The target is a response regulator receiver domain-containing protein from Reichenbachiella: MKYSCVCIDDDKMFNEILEQYIKRVDFLEFGGAFSNPIEGVMAIDKLKPDILFLDVDMPEISGFTTIDALEHRPIIIMVSSHYEHERELIKAGAAKFVMKPIASPDHLSQIVKEVLAEQEV

The starting design is an 83-residue minibinder: MTEEERENLREAASLAIILMRRIIRTRDAPEEEKRPILDELYESGRKMFADVGVEVPRPKNLEEFKERMIKAKAEAEEMLAAN

Co-folded model of the target and the binder:
Amino acid sequence: MKYSCVCIDDDKMFNEILEQYIKRVDFLEFGGAFSNPIEGVMAIDKLKPDILFLDVDMPEISGFTTIDALEHRPIIIMVSSHYEHERELIKAGAAKFVMKPIASPDHLSQIVKEVLAEQEV
Amino acid sequence: MTEEERENLREAASLAIILMRRIIRTRDAPEEEKRPILDELYESGRKMFADVGVEVPRPKNLEEFKERMIKAKAEAEEMLAAN
Repeated sequence: MKYSCVCIDDDKMFNEILEQYIKRVDFLEFGGAFSNPIEGVMAIDKLKPDILFLDVDMPEISGFTTIDALEHRPIIIMVSSHYEHERELIKAGAAKFVMKPIASPDHLSQIVKEVLAEQEV
Repeated sequence: MTEEERENLREAASLAIILMRRIIRTRDAPEEEKRPILDELYESGRKMFADVGVEVPRPKNLEEFKERMIKAKAEAEEMLAAN
């Protein structure tokens, strides 16, 4: 059983690193990465991932607007360089808030296992 | 027009869809939250559509903003079809 993952973050290097980490975690499957949040939100309607890694601050639309615009509802893991807004993002529907960087495939695996345990897999 | 200009028009049309979805979710929000949300959505829409030559007048409320986005999206789609 594999969980499909999409990443939306305007930092292309973060997206590339996260893709590589996802591919090294045996219960995860890479579903796509989008540096343009508008393209990313529209793609989620079609891809219907299990998990979305979503950057908090993006120039075109906010993480809050992104969460509210999703018709398909993945497990949303917010990723940020700042610790602000965590409580508000959880209230808006994020399952977890994680500080950048994600240091390794093992670190990614642990983050996702914790989230899945809270969702009662 | 260039492929970049065409892509910007598609992006603006997609943004209009995203903002209209946010409006639907915002209708039931507490009144004190509605104005800041409206201002955020307007600035996002205005900037994106201005970059493609479509002006979006400032709306008074969320319903008027939805109407603005429908019109702006239609204008962008007409520009795409005209080439």

The site on the target has a nonpolar patch made of I38, V41, M42, I61 and A69. Around it lie the acidic residues E39, D45, E60, D68 and E71, along with the polar N36, S62 and T65. The binder lays its first helix across this surface, with S14, L15, I17 and I18 on the patch, E11 at one end, and R21, R22 and R25 at the other. From its second helix, E40 and S44 reach the target's stretch from E60 to T65.

Every structure and every change in binding described here is computed, and none is measured. Each trial makes a mutation in the best design so far, called the incumbent, and is judged against it.

Carrying R22L, the binder is probably far weaker than the starting design. In the first helix, R22 lies against the target's T65 and D68, forming a hydrogen bond with the threonine and a salt bridge with the aspartate. Leucine offers a nonpolar surface but can make neither polar interaction, which may be why the mutant cannot be placed reliably on the target. R22 stays.

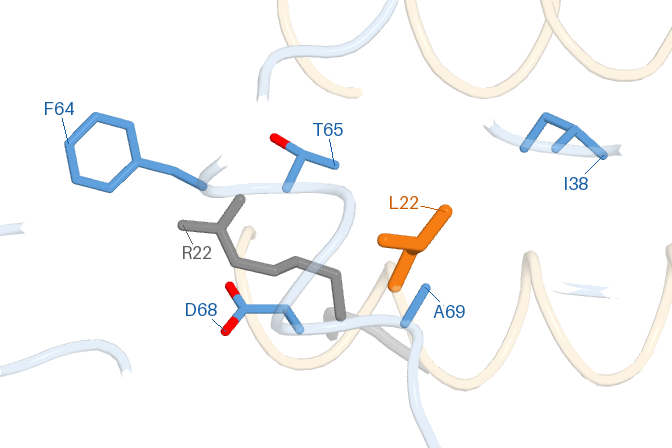
R22L is shown with the old side chain in gray, the new one in orange, and target residues I38, F64, T65, D68 and A69 in blue. In every panel, a dashed line is a polar contact in that particular model; the text counts only contacts that most of the models share.

The E40L substitution is predicted to reduce affinity for the target sharply. From the second helix, E40 hydrogen bonds to the target's S62 and T65, whose hydroxyl groups are natural partners for a carboxylate. With leucine, no dependable model of the complex emerges. The likely cost is that a nonpolar side chain cannot satisfy these polar groups.

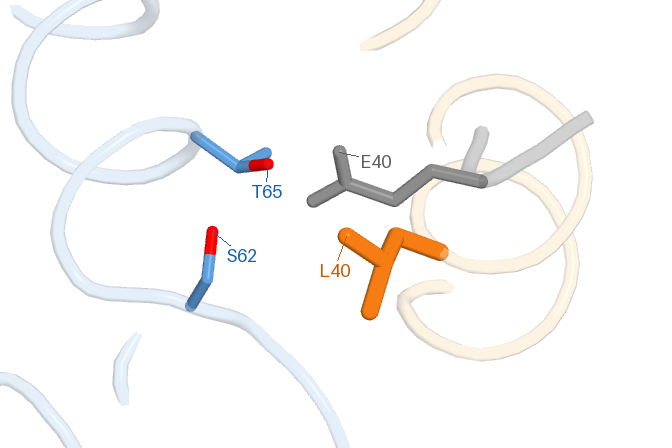
E40L is shown beside target residues S62 and T65.

Once I17V is made, the modelled interaction with the target is about as strong as in the incumbent. Isoleucine at this first-helix position rests on the target's M42, and so does valine. Both are branched and nonpolar, and the extra carbon of isoleucine seems to add little. With no gain, the incumbent keeps I17.

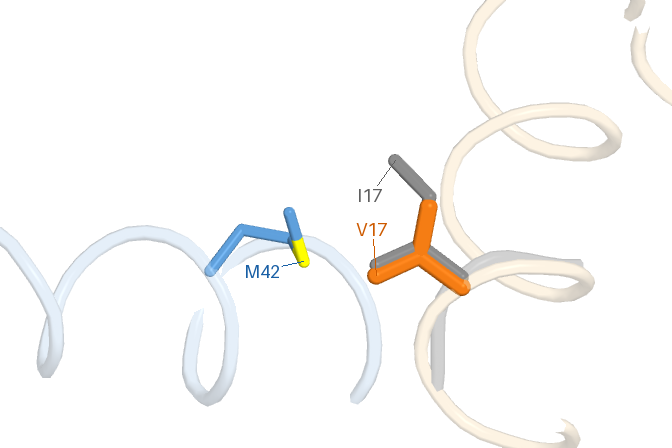
I17V is shown with the target's M42.

R25N is computed to be unfavorable for binding. Near the end of the first helix, R25 leans on the target's D68 and hydrogen bonds to the backbone of L70, although it also comes close to the positive charge of the target's R73. With asparagine, the binder's placement becomes uncertain. The long reach of arginine appears to be worth more than any relief from that repulsion.

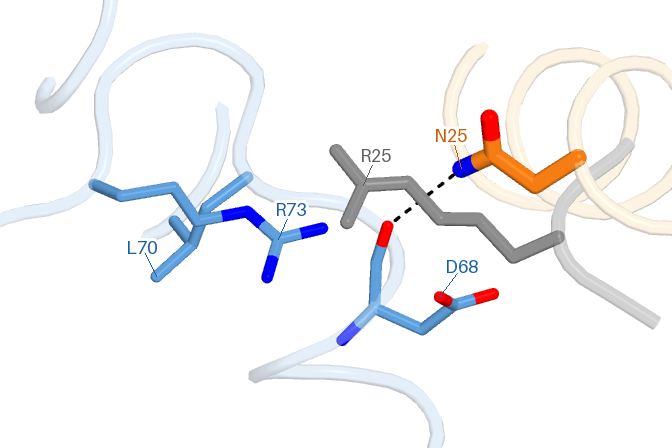
R25N is shown with target residues D68, L70 and R73.

With D51K, the binder is expected to bind much more tightly. Neither aspartate nor lysine at this second-helix position keeps a steady contact with the target, so the contacts do not explain the gain. One possibility is longer-range electrostatics, since trading a negative charge for a positive one should suit an acidic site. The mutant becomes the incumbent, and K51 is carried forward.

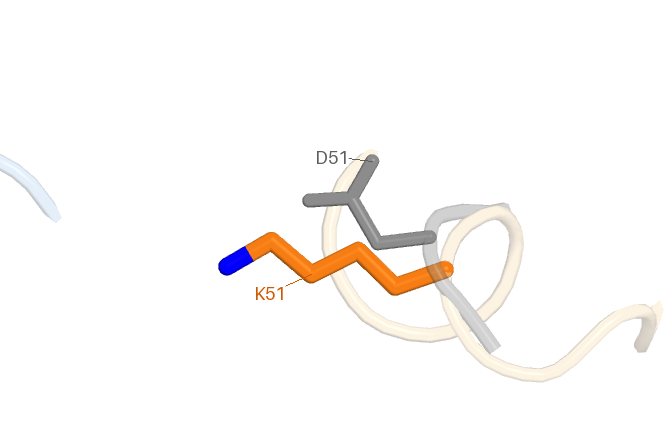
D51K is shown with no target residue close enough to be drawn.

Carrying E11Q, the design probably binds much as the incumbent does. In the first helix, E11 hydrogen bonds to the target's N36 and rests on I38, but sits near the like charge of E60. Glutamine removes the charge, yet only grazes the target's N36, I38 and E39. Reduced repulsion and looser contact may roughly cancel, and the mutation is not kept.

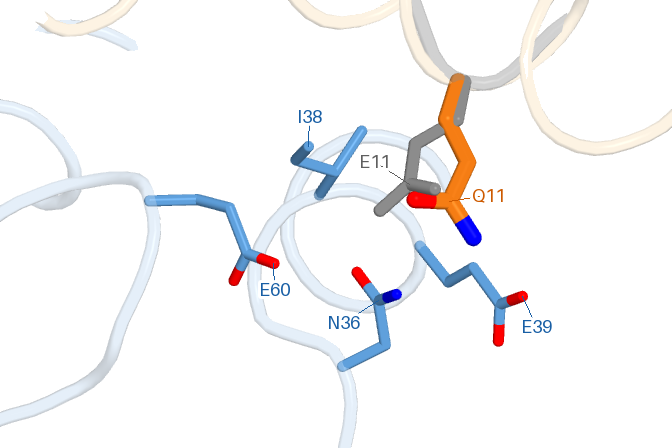
E11Q is shown among target residues N36, I38, E39 and E60.

The S44H substitution greatly reduces predicted affinity. In the second helix, S44 hydrogen bonds to the backbone of E60, in a loop of the target. Histidine keeps that bond and adds packing against E60 and I61, so lost contacts at this position cannot be the explanation. The ring may be too bulky to sit comfortably so near the loop. More contact does not by itself make a better design.

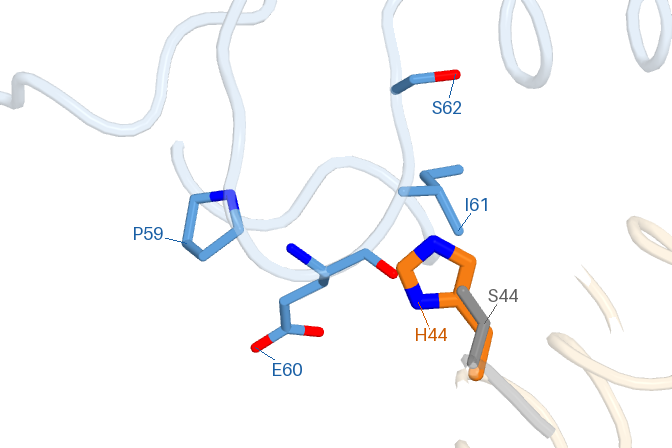
S44H is shown next to target residues P59, E60, I61 and S62.

Once I18F is made, the computed interaction is severely undermined. The binder's I18 sits in the middle of the nonpolar patch, touching the target's I38, V41, M42, I61 and A69. Phenylalanine is also hydrophobic, but it leaves the binder without a well-defined position on the target. Shape probably matters here, with a large, flat ring unable to fit where a branched aliphatic side chain does.

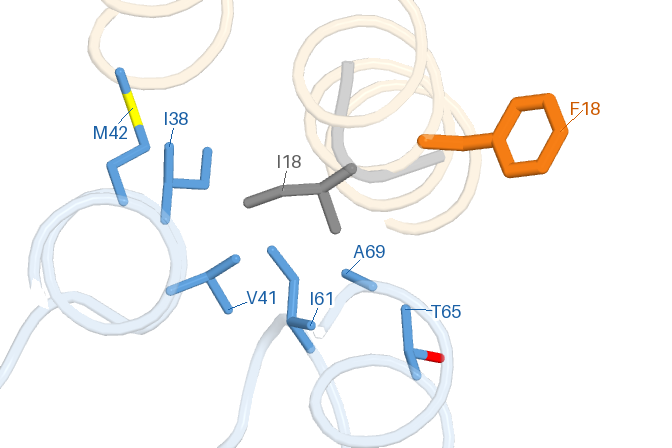
I18F is shown with target residues I38, V41, M42, I61, T65 and A69.

R25Q is predicted to be strongly unfavorable. In this incumbent, R25 still lies against the target's D68 and near R73, whereas the glutamine mutant gives no trustworthy bound arrangement. Glutamine is longer than asparagine, yet both neutral amides fall short of arginine. This suggests that the position benefits from positive charge near D68, from arginine's full length, or from both.

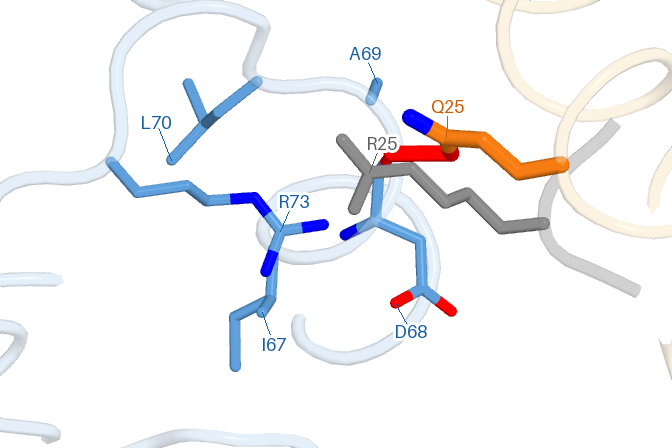
R25Q is shown with target residues I67, D68, A69, L70 and R73.

With L15F, the binder is expected to bind far less tightly. L15 lies about one helical turn from the binder's I18 and covers the target's I38. With phenylalanine there, it is unclear how the two proteins meet. As at position 18, the inference is that an aromatic ring crowds a surface that suits an aliphatic side chain.

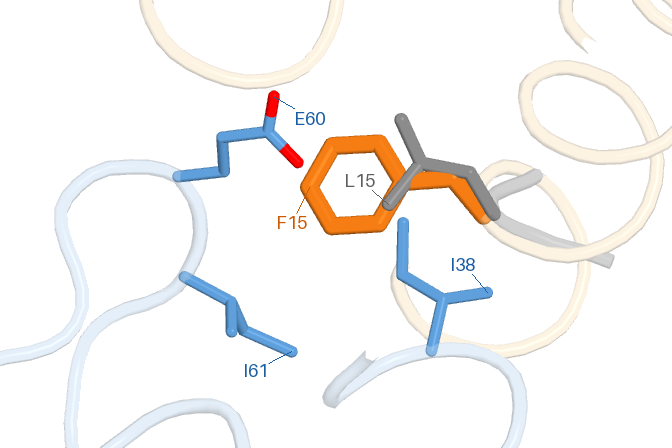
L15F is shown near target residues I38, E60 and I61.

Carrying S44R, the binder is probably much weaker than the incumbent. Serine's hydrogen bond to the backbone of the target's E60 gives way to a complex that cannot be modelled with any certainty. Arginine might seem a good match for a nearby glutamate, but together with S44H this result points to limited room. Adding positive charge evidently does not help at every position.

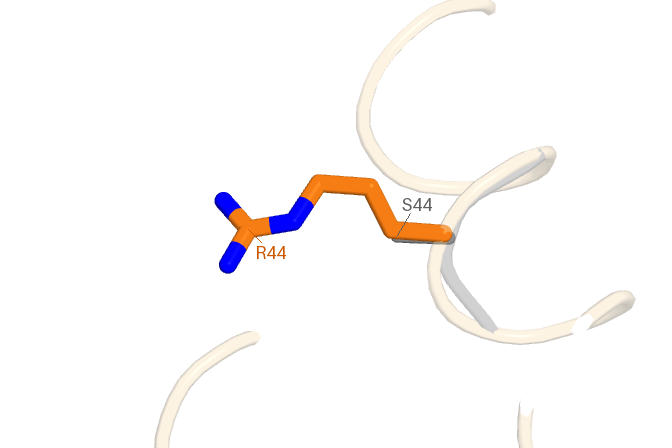
S44R is shown with the old binder laid onto the new pose and no target residue near enough to be drawn.

The E11L substitution is predicted to enhance affinity for the target. Leucine gives up the hydrogen bond to the target's N36, sheds the charge near E60, and settles against I38 and E39. The gain comes even though the binder's E7 now lies near the like charge of the target's E39. Glutamine also removes the charge at position 11 but brings no benefit, so leucine's nonpolar packing probably makes the difference. L11 joins K51 in the new incumbent.

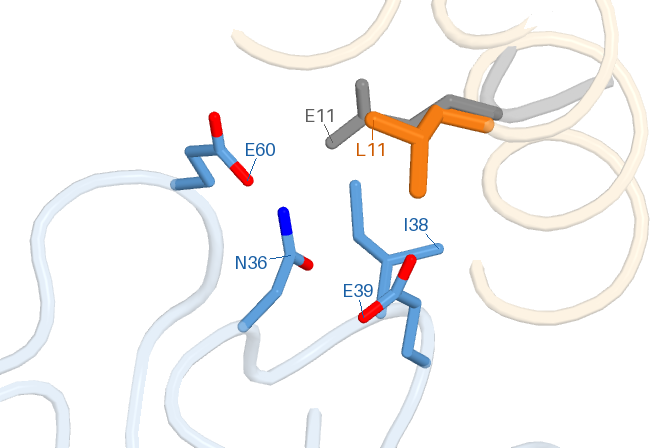
E11L is shown among target residues N36, I38, E39 and E60.

Once E40A is made, the modelled interaction is greatly weakened. Alanine loses glutamate's hydrogen bonds to the target's S62 and T65 and makes no lasting contact in their place. The bond from the binder's R22 to T65 disappears as well. Since a small nonpolar residue fares poorly just as leucine does, the missing carboxylate is the likelier cause than size, and E40 may help hold a wider polar network together.

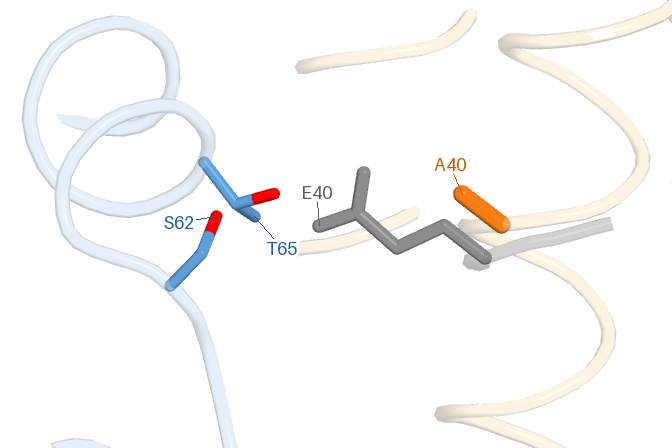
E40A is shown beside target residues S62 and T65.

K66R has essentially no effect on predicted binding. This position lies in the binder's third helix, where neither lysine nor arginine consistently touches the target. An exchange that preserves charge away from the interface presumably changes little that the target can sense. The incumbent keeps K66.

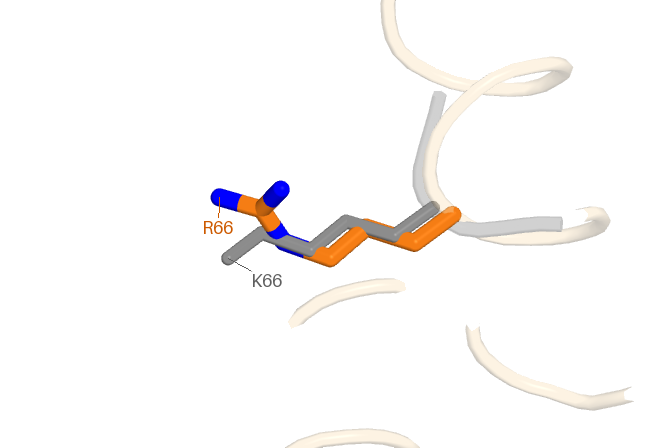
K66R is shown with no target residue within drawing distance.

With L41P, the binder is expected to bind less tightly. Leucine and proline alike only brush the target's T65, but the neighboring binder residue, E40, loses its hydrogen bond to that threonine. Proline lacks the backbone amide hydrogen that a helix relies on, so it may distort the second helix enough to shift E40. A residue can matter to the interface while making little contact itself.

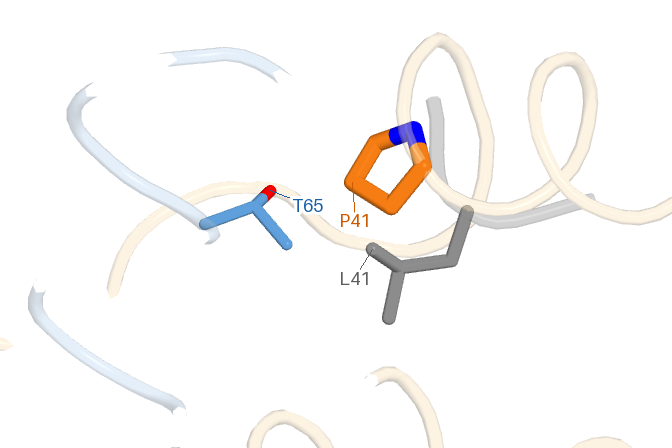
L41P is shown with the target's T65.

Carrying S44V, the design is probably a far weaker binder than the incumbent. Valine has no hydroxyl to offer the backbone of the target's E60, and it only skims E60 and I61. Elsewhere, the binder's E40 loses its hydrogen bonds to the target's S62 and T65, and R22 loses its bond to T65. A new salt bridge between the binder's K51 and the target's E60 does not compensate. Histidine, arginine and valine are all bulkier than serine, which supports the idea that this spot needs a small side chain.

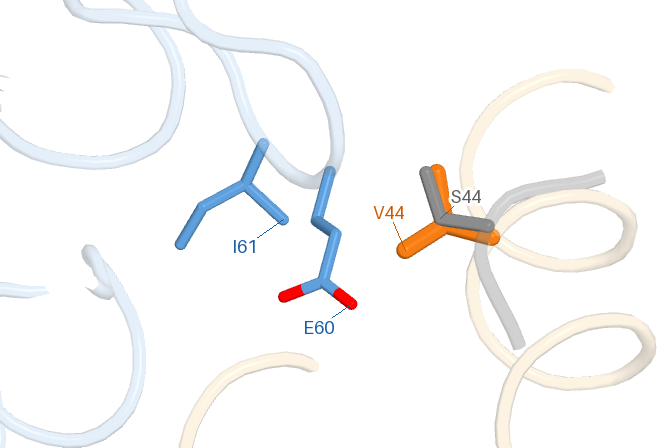
S44V is shown next to target residues E60 and I61.

The T26N substitution enhances computed affinity. At the end of the first helix, threonine has no stable contact with the target, whereas asparagine hydrogen bonds to the target's D68. Its amide reaches farther than threonine's hydroxyl, which plausibly lets it join the binder's R22 and R25 around that aspartate. N26 is carried forward with L11 and K51.

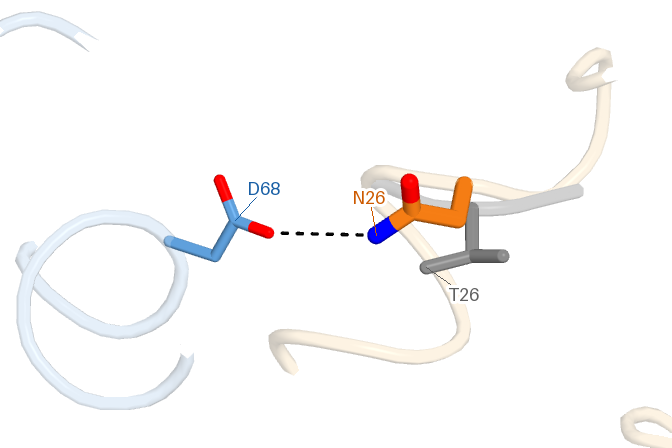
T26N is shown with the target's D68.

Once R21E is made, the interaction is predicted to be badly undermined. From the first helix, R21 forms salt bridges with the target's D45 and E71, hydrogen bonds to the backbone of A69, and lies along A69 and E71. The glutamate mutant finds no convincing position on the target. Reversing the charge would put a carboxylate between acidic residues, probably turning attraction into repulsion. R21 stays.

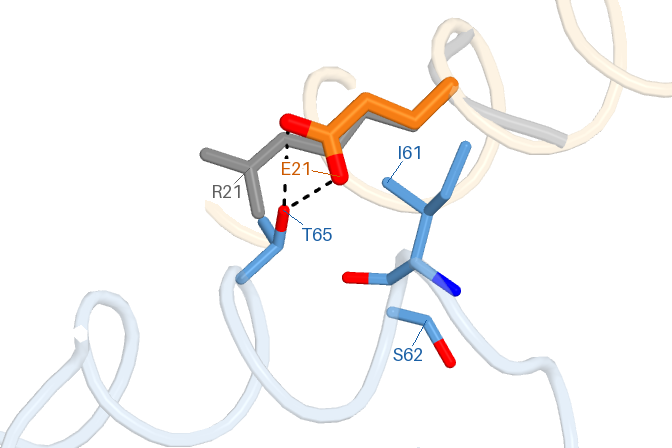
R21E is shown with the old binder laid onto the new pose, alongside target residues I61, S62 and T65.

The best design overall carries E11L, T26N and D51K. It is predicted to bind far better than the starting design, and its interface is modelled with confidence. Its sequence is: MTEEERENLRLAASLAIILMRRIIRNRDAPEEEKRPILDELYESGRKMFAKVGVEVPRPKNLEEFKERMIKAKAEAEEMLAAN

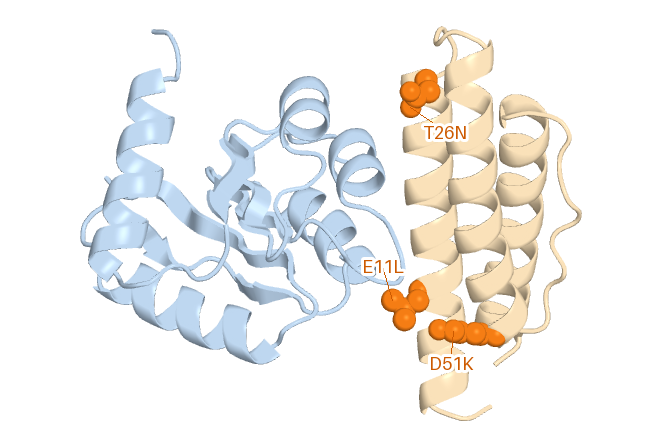
The whole final complex is shown with the target in pale blue, the binder in pale orange, and the side chains changed by E11L, T26N and D51K as orange spheres.

Against this target, the predictions favor a helix that presents aliphatic side chains to the nonpolar patch around I38 and M42. On the binder, that means isoleucine at the central position 18, leucine at 11 and 15, and either isoleucine or valine at 17. Farther along the helix, they favor arginine at 21 for the target's D45 and E71, and arginines at 22 and 25 with asparagine at 26 around the target's D68. The second helix does best with glutamate at 40, for the target's S62 and T65, and a small serine at 44, for the backbone of the target's E60. Lysine is strongly preferred to aspartate at binder position 51, though it has no steady partner.

The predictions argue against phenylalanine at binder positions 15 and 18, bulkier residues at 44, nonpolar residues at 40, proline at 41, and giving up the arginines at 21, 22 and 25. The pattern they favor is a close aliphatic fit at the center of the site, bordered by charged and hydrogen-bonding side chains matched to their partners on the target.